The target is barley (Hordeum vulgare) non-specific lipid-transfer protein 1.

Target sequence: LNCGQVDSKMKPCLTYVQGGPGPSGECCNGVRDLHNQAQSSGDRQTVCNCLKGIARGIHNLNLNNAASIPSKCNVNVPYTISPDIDCSRIY

Starting antibody Fv, with heavy (HC) and light (LC) chains each numbered sequentially: VH: QVQLVQSGAEVKKPGASVKVSCKASGYDFRYRVMHWVRQAPGQGLEWMGYIIIHFDDANYHQNFKDRVTMTRDTSISTAYMELSRLRSDDTAVYYCARMQLAEKYQSGLDPWGQGTTVTVSS VL: DIVMSQSPSSLSASVGDRVTITCKSSQSIYNSNYGRNDLAWYQQKPGKSPKLLIYWASSRQSGVPDRFSGSGSGTDFTLTISSLQPEDFATYYCQQDYRLTTFGQGTKLEIK

This is the structural model for those sequences.
């Protein structure tokens, strides 16, 4: 896994994390695919750091919408998706 | 050192297109928004649009929406702005400018490219 | 578009003067999601690219002299130069990035 792959999976979430309606089914499929593909602790830490980068790279990120994606998509993500994720505790 | 280096000056006839490049160095190009801003001779700054680099997703000012395309190539850390159906009032200096990361949020444009002069004349 | 109106359009001043430039937005640019005003100030000298001075209305960019300060909230913003230096003669722009982006029309500061 690399951040280019994470970016591609998360692109459908853009409208939602900018404050629009959602998350869409494509957004939820993307986060679920990443969760399922991250089979090692190294993969999970990579995904975490990529998600932090995505959040920092979006103009006018809606913080509440970004944080809500895991629960609204029913995906167990053990951190809050935000520009400030602490990825050092992911294993 | 963070730098944005733009392509050289262009002279075009009305009706043509121009594509300006902006090569970035010294930072993680993927996760910063890039703006394009132009300035006609003796005039103020006019915002044209921005692109979210990692999503290849552009947002254009209404005045340019039908004529501008903003793209990028992350493999060479380069952003592009293409303006079509040029007319004489498109004569301007065209700038790329990166949104800086202030603490953990993007705010403010720093740095700017050196500018690309585009002259449209018959 | 959120309209950004600068005042004055131009002014003349002497080295050592205190100068203020105002910028007014057509609607509030306070971003409650971050607790910040989405307002920046830029300096541009002839033939040069703009240079960021202030972001979030009052935060000074690294390398900008402390004689430059920004203030204001909501719709009314001010850039102040406390003791004008010869290198400060330039055009100044405010910019909102609350909804897309808009620049003010600029304020030209000339030597008297």
């Amino acid at each position: 896994l690399n951040c280019g792959q994470v970016d591609s999976k998360m692109k459908p979430c853009l409208t939602y994390v900018q404050g629009g309606p959602g998350p869409s089914g494509e957004c939820c499929n993307g986060v679920r695919d990443l969760h399922n593909q991250a089979q090692s602790s190294g993969d999970r830490q990579t995904v975490c750091n990529c998600l932090k980068g995505i959040a920092r790279g979006i103009h006018n990120l809606n913080l509440n919408n970004a944080a809500s994606i895991p629960s609204k998509c029913n995906v167990n993500v053990p951190y809050t998706i935000s520009p400030d994720i602490d990825c050092s505790r992911i294993y | 050192q963070v730098q944005l280096v733009q392509s050289g000056a262009e002279v075009k006839k009305p009706g043509a297109s121009v594509k300006v490049s902006c090569k970035a160095s010294g930072y993680d190009f993927r996760y910063r928004v890039m703006h394009w801003v132009r300035q006609a001779p003796g005039q103020g700054l006019e915002w044209m649009g921005y692109i979210i680099i990692h999503f290849d997703d552009a947002n254009y000012h209404q005045n340019f929406k039908d004529r501008v395309t903003m793209t990028r190539d992350t493999s060479i850390s380069t952003a592009y702005m293409e303006l079509s159906r040029l007319r004489s009032d498109d004569t301007a200096v065209y700038y790329c400018a990166r949104m800086q990361l202030a603490e953990k949020y993007q705010s403010g444009l720093d740095p700017w490219g050196q500018g690309t002069t585009v002259t449209v004349s018959s | 578009d959120i309209v950004m109106s600068q005042s004055p359009s131009s002014l003349s001043a002497s080295v050592g003067d205190r100068v203020t430039i105002t910028c007014k937005s057509s609607q509030s640019i306070y971003n409650s999601n971050y607790g910040r005003n989405d307002l920046a100030w830029y300096q541009q000298k002839p033939g040069k690219s703009p240079k960021l001075l202030i972001y979030w209305a009052s935060s000074r960019q690294s390398g900008v002299p402390d004689r430059f300060s920004g203030s204001g909230s909501g719709t009314d913003f001010t850039l102040t130069i406390s003791s004008l230096q010869p290198e400060d003669f330039a055009t100044y722009y405010c910019q909102q990035d609350y909804r897309l982006t808009t620049f003010g029309q600029g304020t030209k500061l000339e030597i008297k």

Every structure and outcome here comes from a model's prediction rather than an experiment.

## Design 1: HC F55Y

HC F55, in CDR-H2, nestles among target D7, M10, K11, L14, I54 and I58. Changing it to tyrosine is computed to be strongly unfavorable. The tyrosine hydrogen bonds to the target backbone at D7 and K11 but loses M10 and I58, suggesting that a hydroxyl fits poorly in this largely hydrophobic patch.

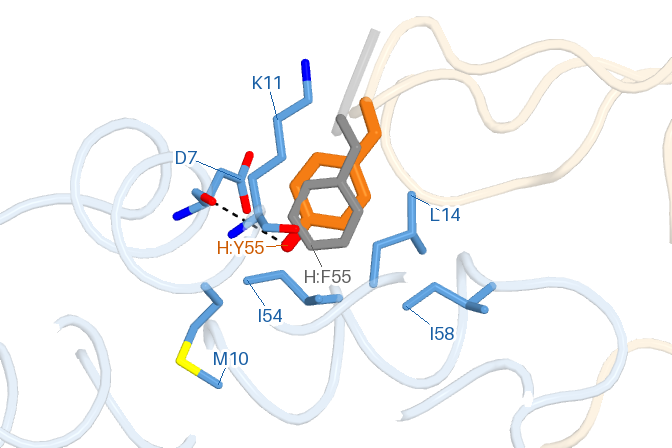
HC F55Y, with the old side chain in gray, the new one in orange, and target D7, M10, K11, L14, I54 and I58 in blue. These views use one predicted model apiece and draw its polar contacts as dashes; a bond that most other predictions lack is treated as absent in the text.

## Design 2: LC N31L

LC N31, in CDR-L1, only grazes target N60. Leucine here is expected to hurt. It makes just as little contact, while nearby LC N33 loses its hydrogen bond to the target L61 backbone, so the cost may lie in disturbing the loop.

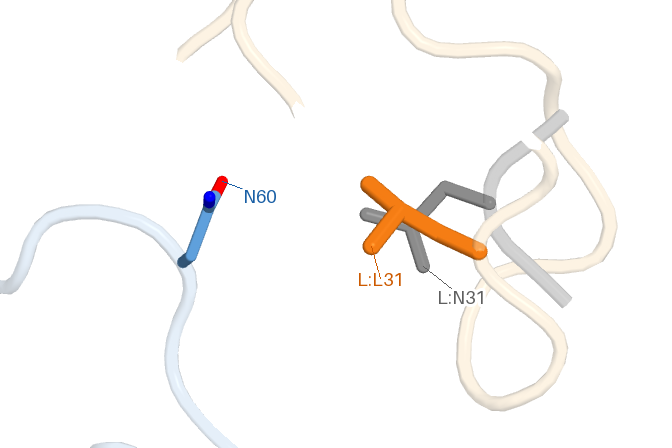
LC N31L beside target N60.

## Design 3: HC D57Y

HC D57, in CDR-H2, rests against target L14. A change to tyrosine is computed to be neutral, and the parent sequence stays as it is. The ring meets the same leucine, apparently gaining little from its extra size.

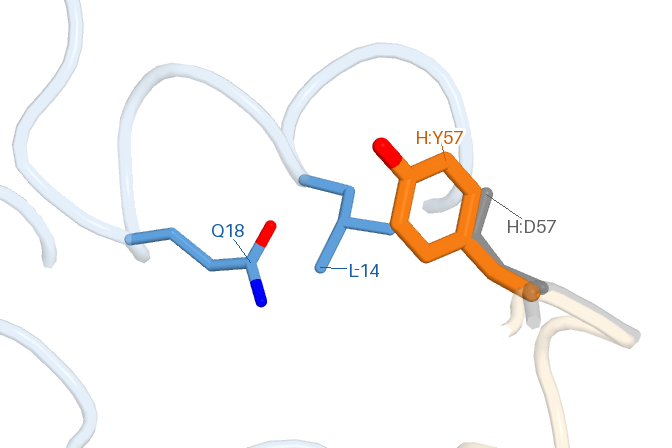
HC D57Y with target L14 and Q18.

## Design 4: HC Q106M

In CDR-H3, HC Q106 hydrogen bonds to the backbone of target R56 and G57 and lies against G57. Methionine is computed to be unfavorable. It touches target G57, I58 and H59 but makes neither bond, and HC H54 and F55 lose contacts too. Those combined losses may outweigh the new packing.

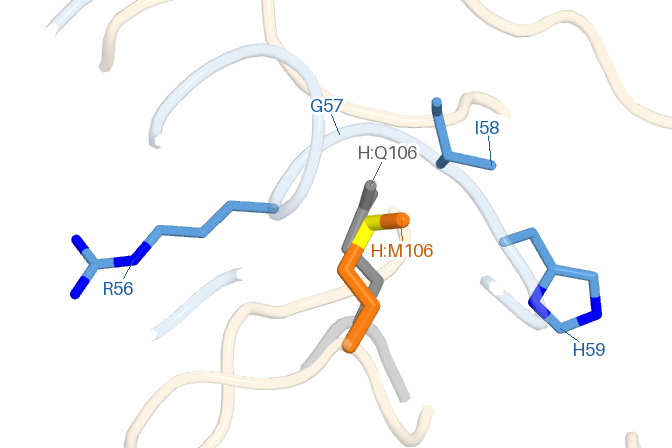
HC Q106M with target R56, G57, I58 and H59.

## Design 5: LC N33Q

LC N33, in CDR-L1, hydrogen bonds to the target L61 backbone and contacts L63. Lengthening it to glutamine is expected to help, and the change enters the parent sequence. Glutamine keeps both interactions, adds a bond to the target L63 backbone and meets N62. The extra methylene probably lets the amide reach more of this loop.

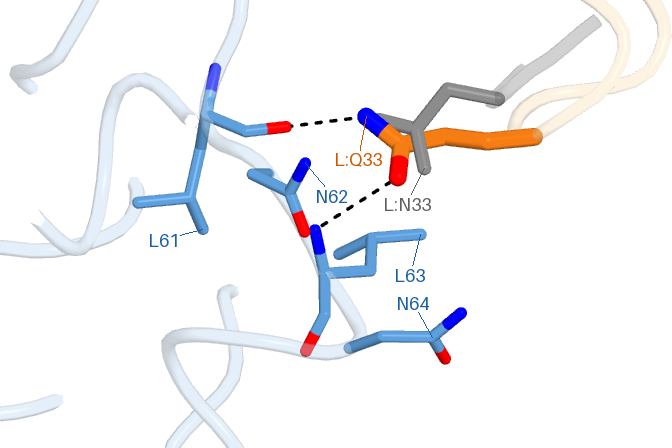
LC N33Q along target L61, N62, L63 and N64.

## Design 6: HC K104P

HC K104, in CDR-H3, forms a salt bridge with target D84. Proline is expected to make little difference and is not kept. It only skims target R56, P83 and D84, but neighboring HC E103 gains a salt bridge to target R56, which may offset the lost one.

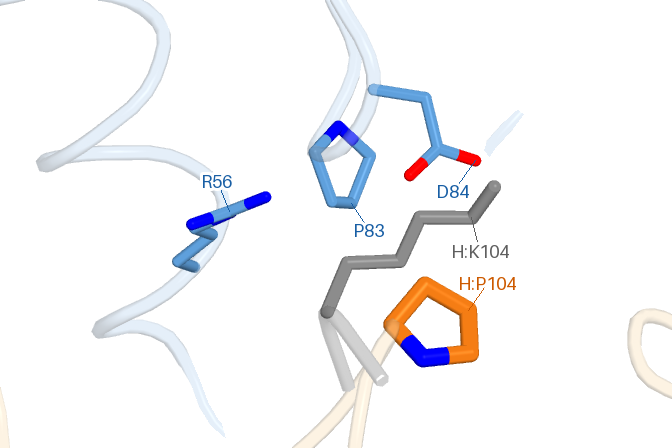
HC K104P near target R56, P83 and D84.

## Design 7: HC V33P

HC V33, in CDR-H1, sits just within reach of target G57 and H59. Swapping in proline is computed to be neutral, so valine stays. Proline settles against target G57 as HC Q106 shifts its contacts from G57 to H59, which looks like an even trade.

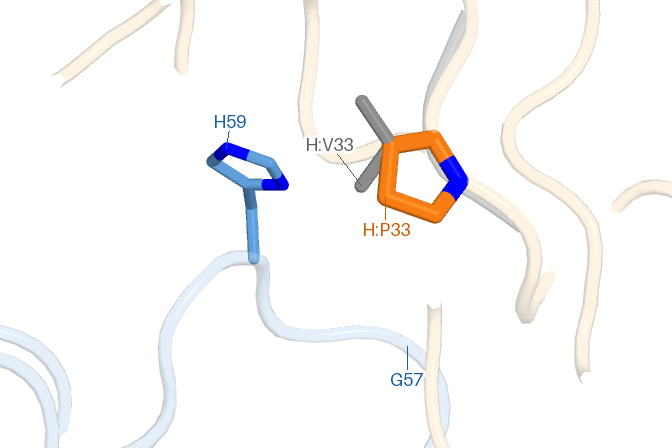
HC V33P with target G57 and H59.

## Design 8: HC Y105G

HC Y105, in CDR-H3, leans on target P83. Cutting it back to glycine is expected to hurt. The position is left without a lasting target contact. Losing the ring's packing is one plausible cause, and glycine may also loosen the loop.

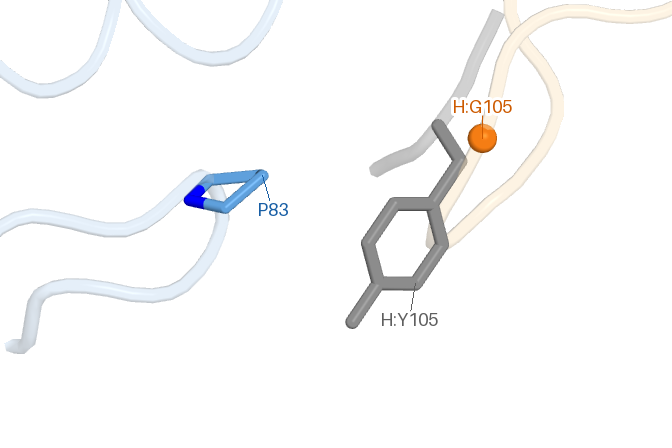
HC Y105G near target P83.

## Design 9: LC D38L

LC D38, in CDR-L1, has only a glancing contact with target N60. Leucine is computed to be slightly favorable and joins the parent sequence. Its own contact is just as faint, but LC Q33 trades its bond to target L61 for bonds to N62 and the N64 backbone. The small benefit is probably indirect.

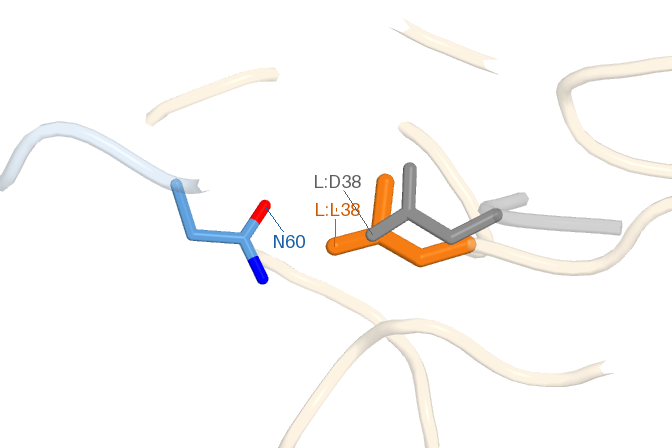
LC D38L near target N60.

## Design 10: LC Y98L

LC Y98, in CDR-L3, hydrogen bonds to target N60 through its own backbone. A change to leucine is expected neither to help nor to hurt, and is not carried forward. The bond survives, presumably because it does not need the aromatic ring.

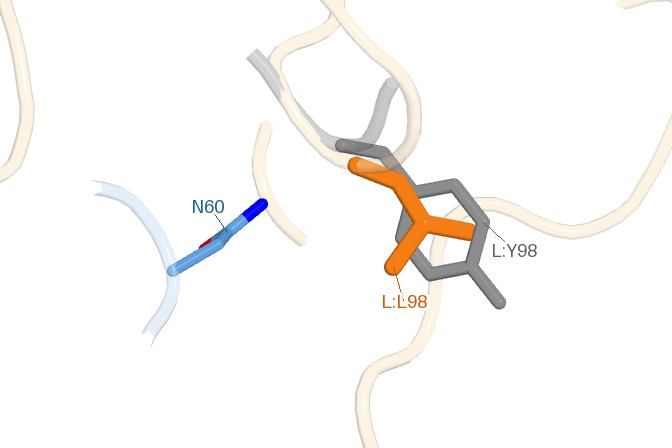
LC Y98L beside target N60.

## Design 11: HC F55Q

This change puts glutamine in place of HC F55, whose ring contacts target D7, M10, K11, L14, I54 and I58. It is expected to hurt badly. Glutamine hydrogen bonds to target D7 and keeps K11 and L14, but gives up M10, I54 and I58. As with tyrosine, a polar bond seems a poor substitute for hydrophobic fit.

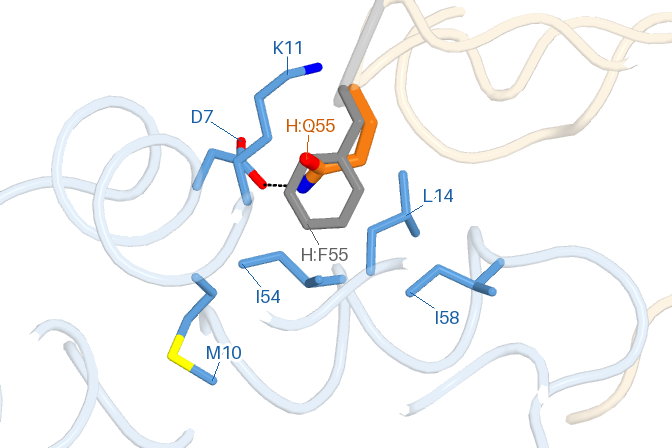
HC F55Q among target D7, M10, K11, L14, I54 and I58.

## Design 12: HC Q106W

In the current parent sequence, HC Q106 bonds to the target R56 backbone and touches G57. Tryptophan is computed to be favorable and is carried forward. It makes no consistent target contact itself, though elsewhere HC Y50 gains a hydrogen bond to target Q18 and HC K104 reaches target P83. The ring may help shape the antibody's loops, but the contacts do not clearly explain why it fares better than methionine did in an earlier parent sequence.

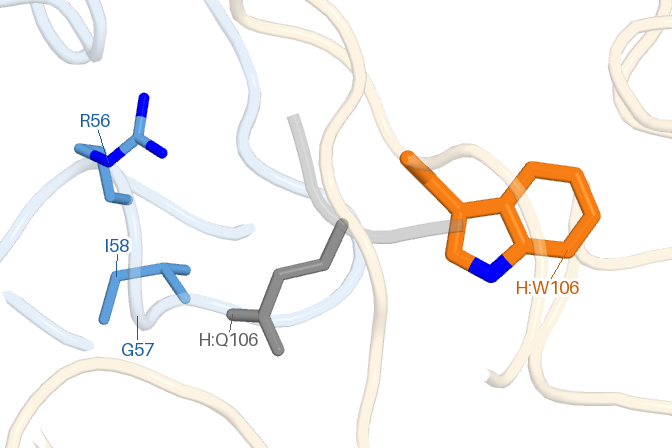
HC Q106W with target R56, G57 and I58.

## Design 13: HC K104L

HC K104 now lies against target P83 and D84, still forming its salt bridge with D84. Replacing it with leucine is computed to be unfavorable. Leucine preserves the packing but cannot pair with the charge. Unlike proline, it brings no replacement salt bridge from HC E103, which may explain the difference.

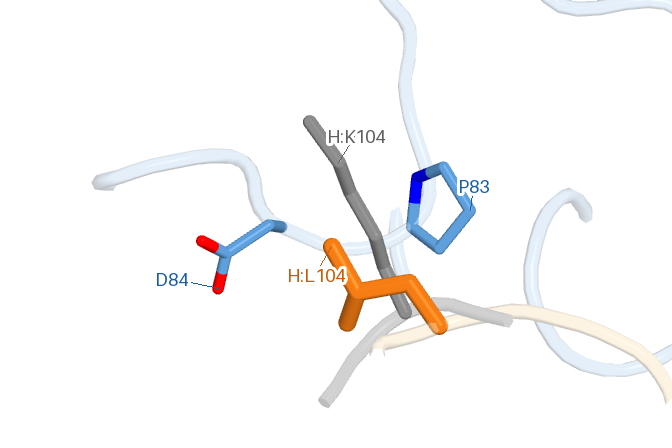
HC K104L with target P83 and D84.

## Design 14: LC L38D

LC L38 has no persistent target contact in the parent sequence. Returning it to aspartate is expected to hurt, so leucine remains. Aspartate does not engage the target either, leaving direct contacts unable to explain the result. Leucine may simply suit its surroundings within the antibody better.

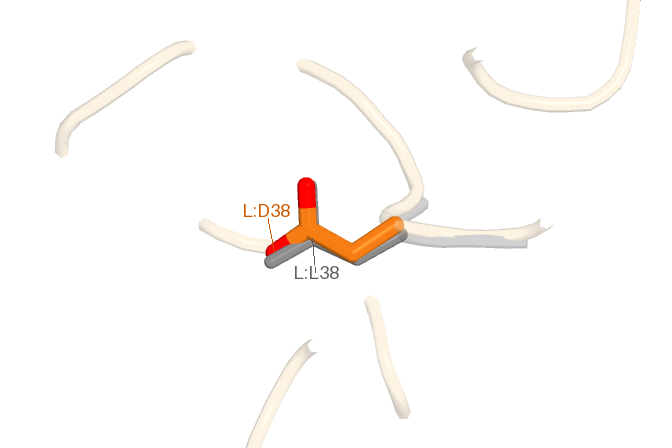
LC L38D, with no target residue close enough to draw.

## Design 15: LC D97Q

LC D97, in CDR-L3, touches and hydrogen bonds to target H59, while its backbone bonds to target N60. Glutamine is computed to be unfavorable here. It loses these interactions and merely brushes N60. Although HC H35 picks up a bond to target H59, the shorter, acidic aspartate seems the better match for that histidine.

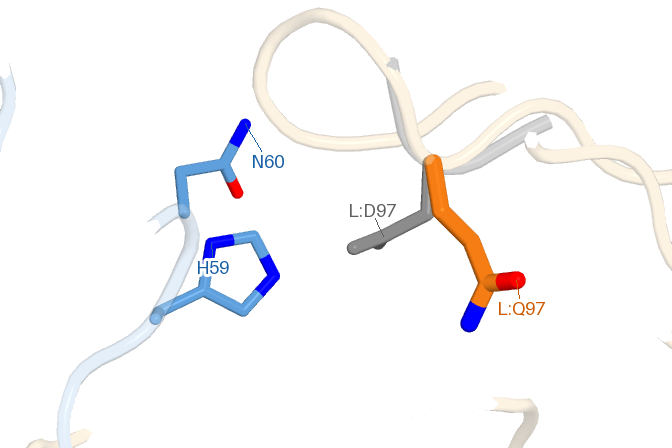
LC D97Q with target H59 and N60.

## The resulting design

The best design carries LC N33Q, LC D38L and HC Q106W, and is computed to be far more favorable than the start.

Final sequence: VH: QVQLVQSGAEVKKPGASVKVSCKASGYDFRYRVMHWVRQAPGQGLEWMGYIIIHFDDANYHQNFKDRVTMTRDTSISTAYMELSRLRSDDTAVYYCARMQLAEKYWSGLDPWGQGTTVTVSS VL: DIVMSQSPSSLSASVGDRVTITCKSSQSIYNSQYGRNLLAWYQQKPGKSPKLLIYWASSRQSGVPDRFSGSGSGTDFTLTISSLQPEDFATYYCQQDYRLTTFGQGTKLEIK

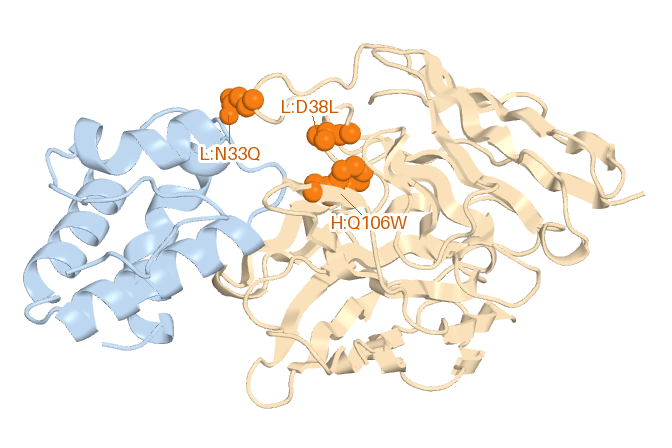
The whole final complex, with the target in pale blue, the binder in pale orange and the side chains that differ from the start as orange spheres.

## What this target wants

On the target's helices, the predictions favor a nonpolar aromatic ring at HC 55, set against target M10, L14, I54 and I58. HC Y31 and H54 contact the same region, though neither is varied here. Along the target's H59 to N64 stretch, they favor hydrogen bonding groups of suitable length: glutamine at LC 33 and aspartate at LC 97. Near target P83 and D84, lysine at HC 104 is preferred to leucine, although proline is tolerated, and tyrosine at HC 105 is preferred to glycine.

The predictions also favor tryptophan at HC 106 and leucine at LC 38, probably as internal support, since neither holds the target directly. They argue against polar groups at HC 55 most of all, and also against leucine at LC 31, methionine at HC 106 and glutamine at LC 97.